# Mutating a minibinder against a Bacteroidota PepSY-like protein

The starting design is a 64-residue, three-helix minibinder that lays its first helix across an acidic surface of its target, a putative beta-lactamase-inhibitor-like PepSY-like domain-containing protein from Bacteroidota. Every structure and every effect on binding described here comes from computation, not experiment.

Target sequence: MKKLATMLFLFVGMTINAQESVVTQNELPQEAQSFIKKHFSQYTLDYIILDKEYFSSDDYTVRFSEGLKIEFNEKGEWTEIDGNYTEIPTEFISKNITSYVKAKFANTRIVKIEKGFFGTQEVKLSNGLELEFDSKGNFKRVDD

Starting binder sequence: MSPRRREKLRRKSRLLYKYFRGNGLRGISFEEAFSIIEELVEELGNPKAVMAAAMEKLRKYWEQ

The two are predicted to dock like this:
């Protein structure tokens, strides 16, 4: 019951009070700037939206001209990388995850990764399957 | 609510639903659960009121 209440609070807080603004790359947290430079230097920045949240931490959505999207939390840690059905870079993804996908789902590519609650990680494959992993990168289930 | 905000809300709600499904939530689909919350937000607006109503409406789907 406490977990249900906590998560409903976060969910509701997102719907009631949010302010959107367009910001520049220099306004991203330094960790997010470094992450983009290291792993996404081949992509062209399009725009960045800052969502100021009322009951939860602020976040940034970075959109690239190629159609890729990254969401960062206020500390500059990525929380979602969405390739829009195109393969994303995987060097920052746990090797437990990338090895599992390569071993069990050969001929697929990772097109999206998202961090869930309590450190879970959800991976979307090019064949449409969605896989859930724990915080250590151990496979939990197919969510499809 | 803007279409962008609604899509972000839906994405986050789906993560919550998947967590709940793995932790005792049974007998309700994501679409049903999301519709319940969305309707309450539109009707009540107040975060505490929405929370209380959502807990009550979803309580029966939670195994102990």

Along binder helix 1, Arg4, Arg5, Lys8, Arg11, Lys12, Arg14 and Lys18 form salt bridges with target carboxylates, while Leu15, Leu16 and Tyr19 lie against the patch around target Phe117 and Phe118. Helices 2 and 3 mostly meet the target's hydrophobic N-terminal segment. Each candidate is made by mutating the best binder so far, the incumbent, and is compared with it.

## 1. Positions 5, 20 and 54

The predicted effect on binding of glutamate in place of Arg5, histidine in place of Phe20 and valine in place of Ala54 is strongly detrimental. Arg5 pairs with target Asp51 and Glu53, which would probably repel a glutamate. Phe20 touches target Lys3 and Met7, and Ala54 target Leu8, so those mutations may also contribute. The candidate cannot be placed reliably on the target.

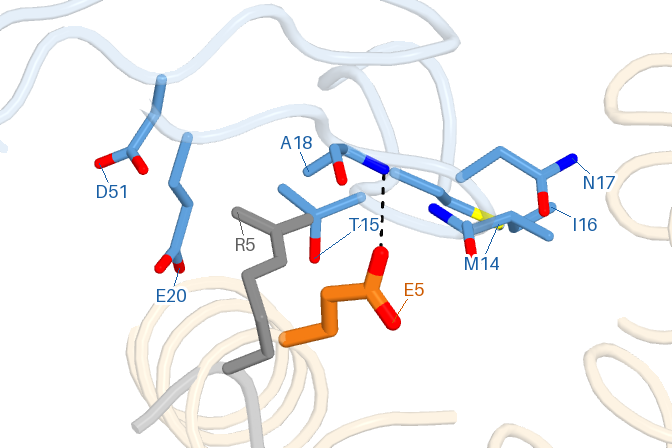
Glutamate (orange) in place of Arg5 (gray), with target residues including Met14, Glu20 and Asp51 in blue. Here and below, any dashes link polar atoms that lie close in one sampled model; the text goes by what most predictions agree on, which may be fewer bonds.

## 2. Positions 8 and 37

With leucine in place of Lys8 and alanine in place of Ile37, the binder is predicted to grip the target far less well. Lys8 sits among target Asp51, Glu53, Asp59 and Glu71, whose charge leucine cannot balance. Alanine would also offer target Phe11 less surface than Ile37 does. No dependable pose emerges, and either loss could matter.

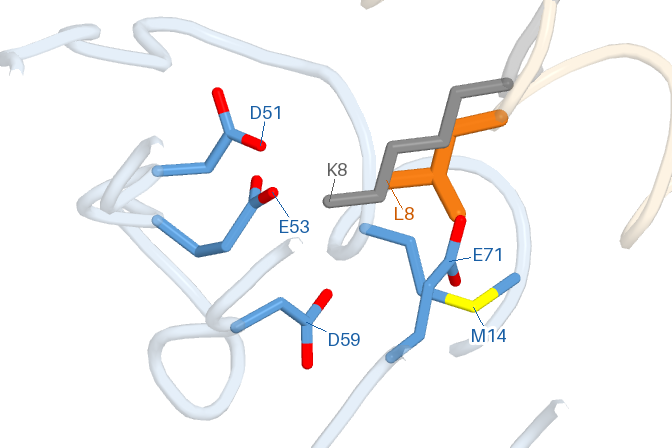
Leucine in place of Lys8, near target Asp51, Glu53, Asp59 and Glu71.

## 3. Positions 14, 21 and 50

If tyrosine is introduced in place of Arg14, asparagine in place of Arg21 and tryptophan in place of Val50, binding is expected to weaken greatly. Tyrosine cannot keep Arg14's salt bridges to target Glu122 and Glu130, and tryptophan may be too bulky where Val50 meets target Val12. Arg21 has no regular partner. The new binding geometry is uncertain.

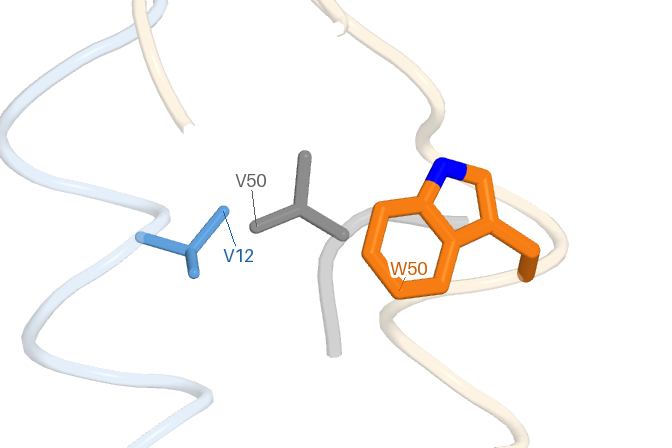
Tryptophan in place of Val50, overlaid on the incumbent's pose beside target Val12.

## 4. Positions 2, 4 and 22

Introduced together, tyrosine in place of Ser2, asparagine in place of Arg4 and tryptophan in place of Gly22 give a compromised predicted affinity. Ser2 only grazes the target and Gly22 makes no lasting contact, whereas Arg4 pairs with target Glu20 and Asp51. Losing that charge is a plausible cause, though there is no trustworthy pose to check.

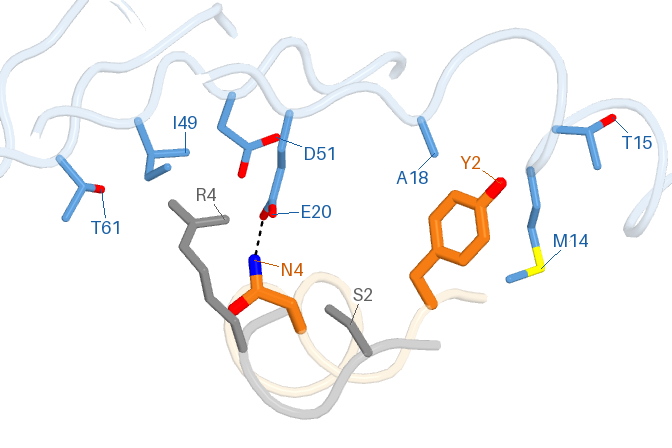
Asparagine in place of Arg4 and tyrosine in place of Ser2, near target Glu20, Ile49 and Asp51.

## 5. Positions 5 and 19

The computed effect on binding of glutamate in place of Arg5 and aspartate in place of Tyr19 is detrimental. The candidate finds no clear position on the target. It reverses the charge facing target Asp51 and Glu53 and removes the ring resting on target Phe118. Both added carboxylates seem poorly suited to such an acidic partner.

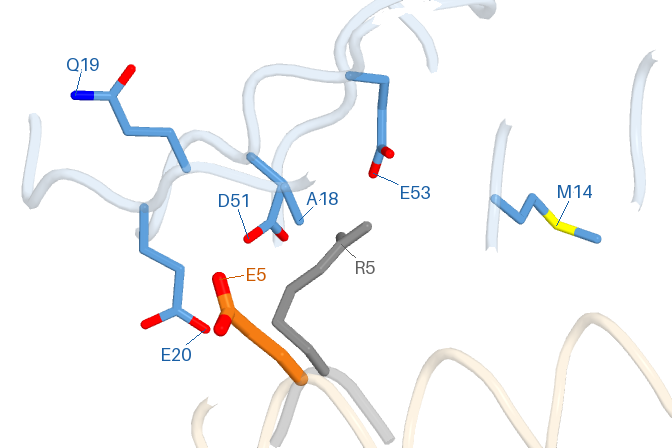
Glutamate in place of Arg5, near target Glu20, Asp51 and Glu53.

## 6. Positions 34 and 62

With tryptophan in place of Phe34 and leucine in place of Trp62, the modelled grip on the target is about the same. The binder shifts: position 34 loses a glancing contact with target Phe11, and position 62 trades target Leu4 for Met1. These peripheral contacts appear to matter little. The starting design remains the incumbent.

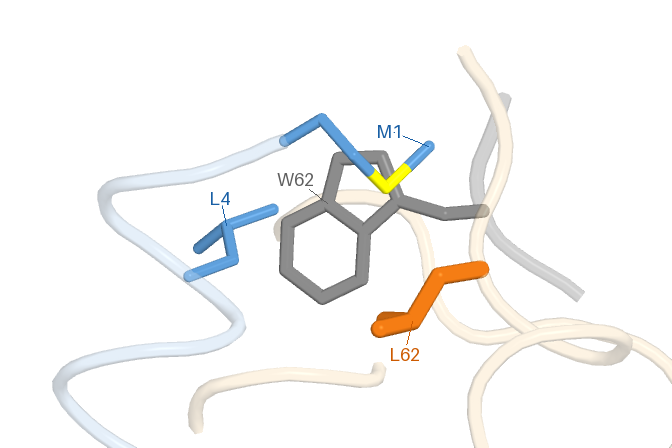
Leucine in place of Trp62, with target Met1 and Leu4.

## 7. Positions 11, 15 and 47

If the binder takes glutamine in place of Arg11, phenylalanine in place of Leu15 and glutamine in place of Pro47, predicted binding weakens sharply. Although close to the like charge of target Lys69, Arg11 bridges target Glu71, Glu80 and Glu114, an arrangement neutral glutamine cannot reproduce. Leu15's fit against target Phe117 and Pro47's against target Phe55 may suffer too, but the new contacts are unresolved.

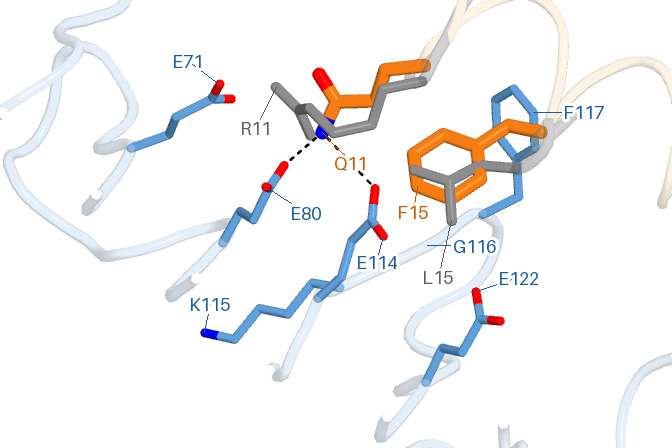
Phenylalanine in place of Leu15 and glutamine in place of Arg11, near target Glu71, Glu80, Glu114 and Phe117.

## 8. Positions 4, 18 and 54

Isoleucine in place of both Arg4 and Lys18, with arginine in place of Ala54, gives a severely compromised predicted affinity. Helix 1 gives up salt bridges at both ends, from Arg4 to target Glu20 and Asp51 and from Lys18 to target Glu122 and Asp143. The added arginine probably cannot compensate, since position 54 faces hydrophobic target Leu8. No convincing pose is found.

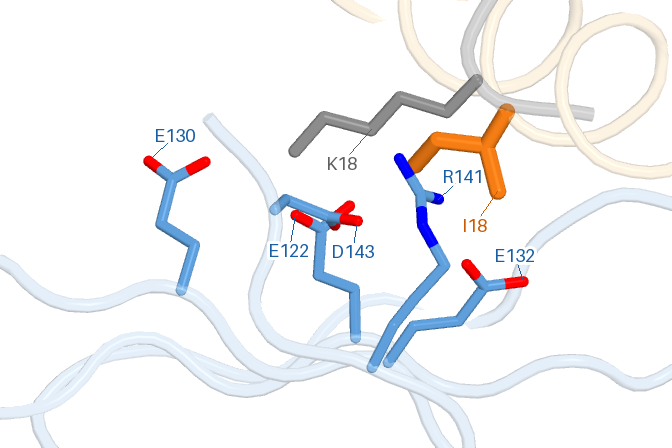
Isoleucine in place of Lys18, near target Glu122, Glu130 and Asp143.

## 9. Positions 8, 23 and 47

The expected effect on binding of glutamine in place of Lys8, phenylalanine in place of Asn23 and leucine in place of Pro47 is highly detrimental. The placement is again uncertain. Alongside candidate 2, this suggests that the acidic cluster around target Asp59 needs a positive charge, not merely a polar group. However, Lys8 is not mutated alone, and Pro47's packing and Asn23's faint contact with target Lys3 may also change.

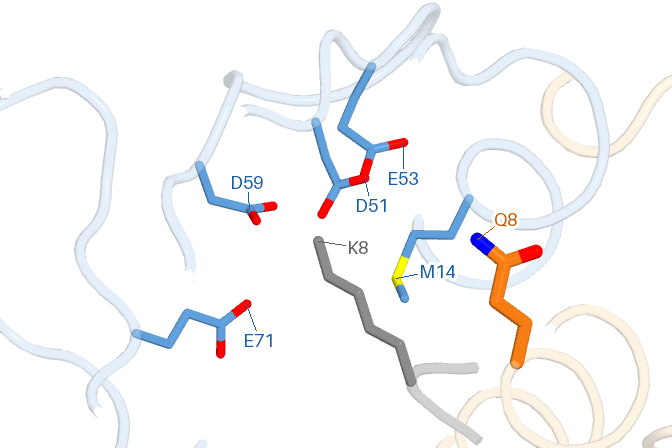
Glutamine in place of Lys8, overlaid on the incumbent's pose among target Asp51, Glu53, Asp59 and Glu71.

## 10. Positions 12, 18 and 60

With arginine in place of both Lys12 and Lys18, and proline in place of Lys60, the binder is predicted to grip the target better. In a shifted pose, Arg12 keeps the salt bridge to target Glu71, adds one to Asp59 and hydrogen-bonds to target Thr15. Arg18 retains target Glu122 and Asp143 and also reaches Glu130.

Arginine's broad guanidinium group may span neighboring carboxylates better than lysine's amine. Position 60 has no steady contact before or after, but the mutations' shares cannot be separated. This candidate becomes the incumbent.

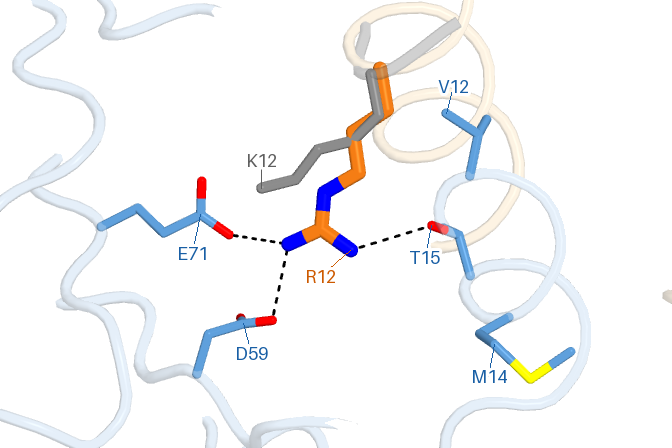
Arginine in place of Lys12, with target Val12, Thr15, Asp59 and Glu71.

## 11. Positions 20, 42 and 51

If leucine is introduced in place of Phe20, lysine in place of Glu42 and tyrosine in place of Met51, binding is expected to improve. The pose moves again. Position 20 lets go of target Ala5 and Phe9, and position 51 leaves target Phe9, Val12 and Gly13 to rest its new ring on target Phe117. Binder Arg12 gains a salt bridge to target Glu114, and binder Ser2 a hydrogen bond to target Glu20.

Aromatic packing may help, as may the extra positive charge from Lys42, which has no direct partner. All three mutations are carried forward.

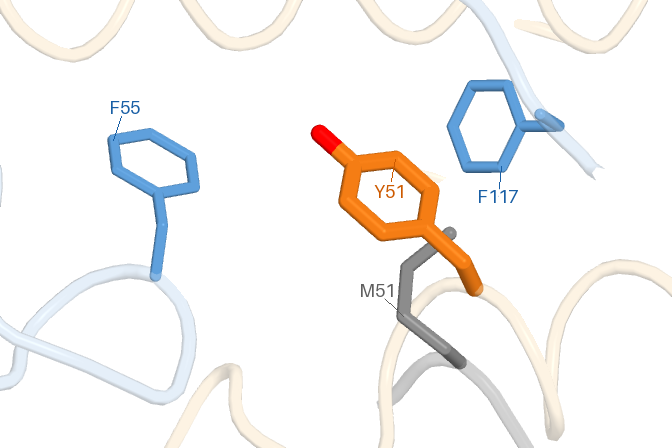
Tyrosine in place of Met51, near target Phe55 and Phe117, with the previous binder overlaid on the new pose.

## 12. Positions 2 and 47

Introduced into the incumbent, threonine in place of Ser2 and serine in place of Pro47 give a lower computed affinity. Ser2's hydrogen bond to target Glu20 fades to a light touch, perhaps because branched threonine orients its hydroxyl differently. Position 47 stays marginal. Elsewhere the binder gains contacts with target Asp58, but its Lys8 loses target Asp59 and its Met55 loses target Phe118.

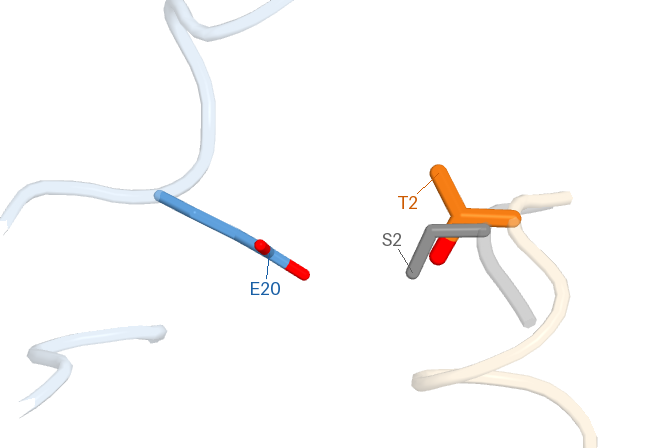
Threonine in place of Ser2, beside target Glu20.

## 13. Positions 2, 47 and 62

The modelled effect on binding of threonine in place of Ser2, serine in place of Pro47 and phenylalanine in place of Trp62 is strongly detrimental. Position 2 again loses its hydrogen bond to target Glu20, and binder Lys8 its bridge to target Asp59. Only Phe62 distinguishes this candidate from the previous one, yet neither ring at that position steadily touches the target, so its contacts do not explain the larger drop.

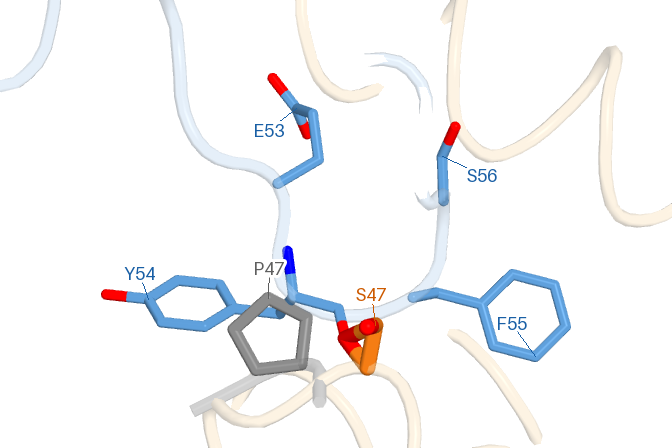
Serine in place of Pro47, beside target Glu53 to Ser56, with the incumbent overlaid on the new pose.

## 14. Positions 41 and 47

With alanine in place of Val41 and serine in place of Pro47, the predicted grip on the target is better. Position 41 stays off the interface, and Ser47 skims target Glu53, Phe55 and Ser56 as proline does, leaving the gain unexplained. The result casts suspicion on Thr2 in candidates 12 and 13, although Ala41 could instead be offsetting a cost of Ser47. Both mutations join the incumbent.

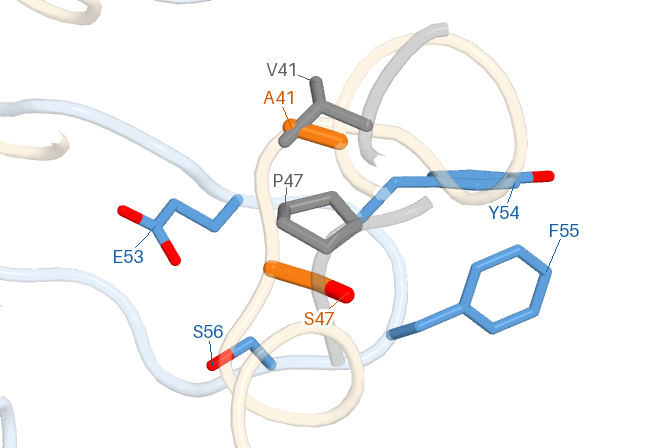
Serine in place of Pro47 and alanine in place of Val41, with target Glu53 to Ser56.

## 15. Positions 16 and 51

If the binder takes valine in place of Leu16 and leucine in place of Tyr51, computed binding weakens greatly. Both original side chains lean on target Phe117. After a shift in pose, Val16 still touches it but also meets target Leu8, Phe9 and Val12, while Leu51 moves to target Phe9 and Leu10. Binder Arg12 loses target Glu114 and Lys115. Packing on the N-terminal segment seems a poor substitute.

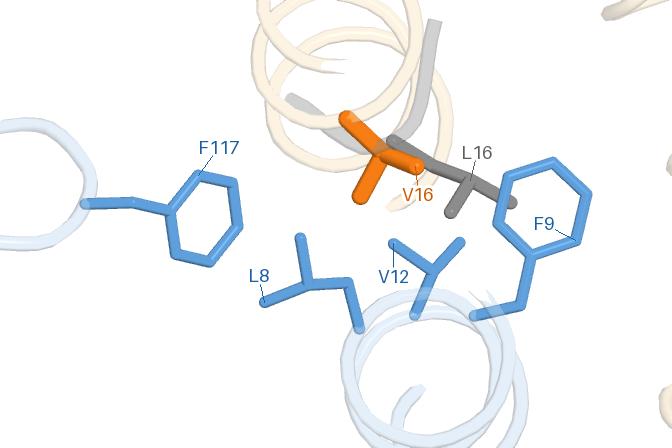
Valine in place of Leu16, near target Leu8, Phe9, Val12 and Phe117, with the incumbent overlaid on the new pose.

## 16. Positions 5, 47 and 48

Together, glycine in place of Arg5, threonine in place of Ser47 and arginine in place of Lys48 give a much lower predicted affinity. The binder shifts, and glycine forfeits Arg5's salt bridges to target Glu20 and Asp51 and its hydrogen bond to the target Lys52 backbone. It may also loosen helix 1. Positions 47 and 48 hardly engage the target in either design, making position 5 the likeliest cause.

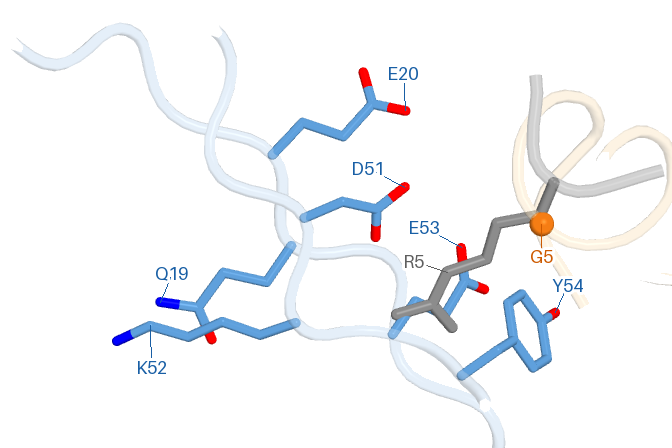
Glycine in place of Arg5, near target Gln19, Glu20, Asp51 and Lys52.

## 17. Positions 8 and 22

The predicted effect on binding of asparagine in place of Lys8 and glutamate in place of Gly22 is severely detrimental. Short, neutral asparagine cannot maintain the salt bridge to target Asp59. Gly22 brushes target Arg141, but a glutamate there might also be repelled by target Glu132 and Asp143. The candidate's pose is too uncertain to tell.

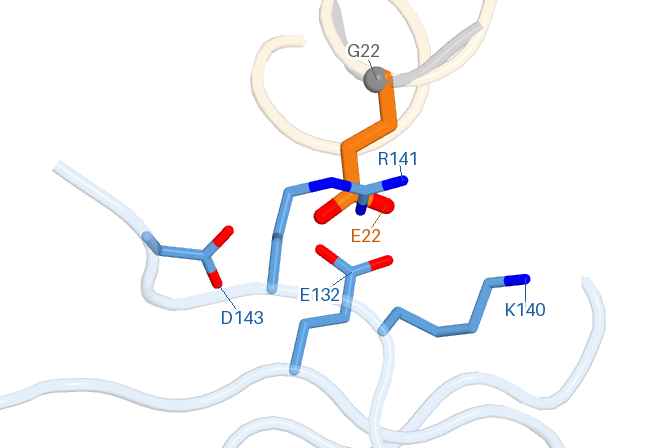
Glutamate in place of Gly22, overlaid on the incumbent's pose near target Glu132, Lys140, Arg141 and Asp143.

## 18. Positions 4, 5 and 47

With phenylalanine in place of Arg4, histidine in place of Arg5 and lysine in place of Ser47, the binder is expected to grip the target less well. In an altered pose, Phe4 lies against target Glu20 and Asp51, His5 hydrogen-bonds to target Gln19, Asp51 and Glu53, and Lys47 meets target Ser56. These contacts apparently do not repay the loss of the arginines' salt bridges.

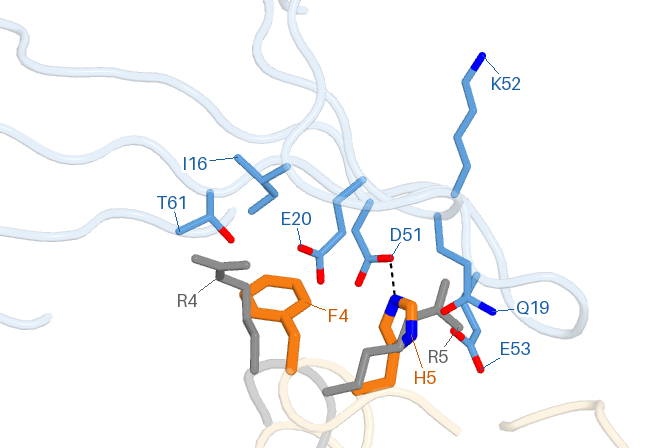
Histidine in place of Arg5 and phenylalanine in place of Arg4, near target Gln19, Glu20, Asp51 and Glu53.

## 19. Positions 16 and 19

If lysine is introduced in place of Leu16 and leucine in place of Tyr19, modelled binding weakens sharply. Leu16 covers target Phe117, and Tyr19 rests on target Phe118 and Thr120. No reliable pose results, but adding a charge and removing a ring probably spoil the fit to this largely nonpolar patch.

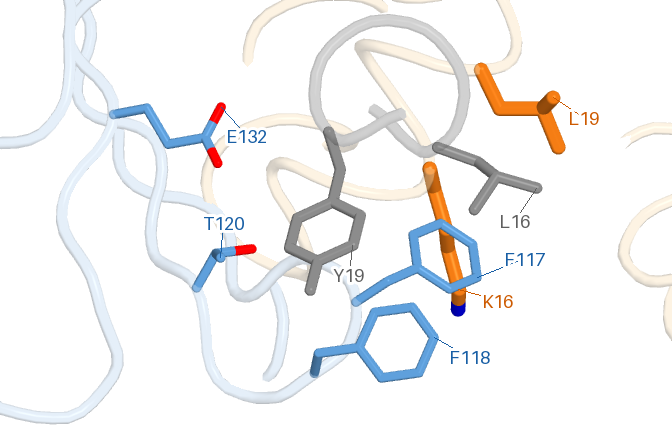
Leucine in place of Tyr19 and lysine in place of Leu16, overlaid on the incumbent's pose near target Phe117, Phe118 and Thr120.

## The resulting design

Candidate 14 is the best overall, with a confidently modelled interface and far better predicted binding than the starting design. It carries Arg12, Arg18, Leu20, Ala41, Lys42, Ser47, Tyr51 and Pro60.

Final binder sequence: MSPRRREKLRRRSRLLYRYLRGNGLRGISFEEAFSIIEELAKELGNSKAVYAAAMEKLRPYWEQ

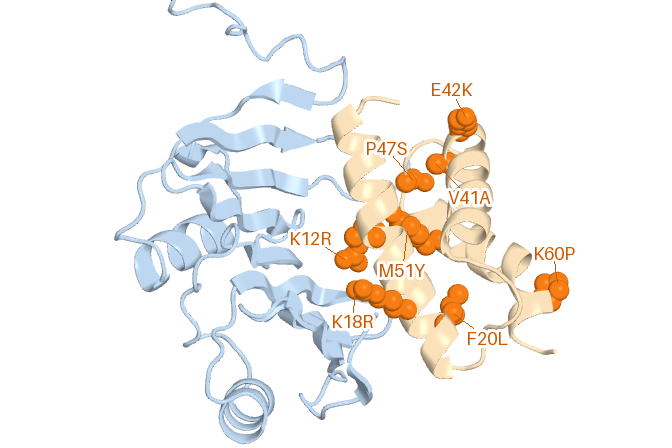
The final complex, with the target pale blue, the binder pale orange and side chains that differ from the start as orange spheres.

## What this target wants

The predictions favor positive side chains along binder helix 1. Arg4 pairs with target Glu20, Arg5 with target Glu20 and Asp51, and Lys8 with target Asp59. Further along, Arg11 engages target Glu71, Glu80 and Glu114, Arg12 target Glu114, and Arg18 target Glu122 and Glu130. Ahead of the helix, binder Ser2 supplies a small hydrogen-bond donor for target Glu20.

They also favor hydrophobic and aromatic cover for the target's phenylalanines: binder Leu15, Leu16 and Tyr51 on target Phe117, and binder Tyr19 and Met55 on target Phe118.

Because the mutations come in groups, these patterns are firmer than any single-residue rule. The predictions argue against neutralizing or reversing the charges that helix 1 presents to the target, placing charged residues at binder positions 16 or 19, and trading packing on target Phe117 for contacts with the target's N-terminal segment.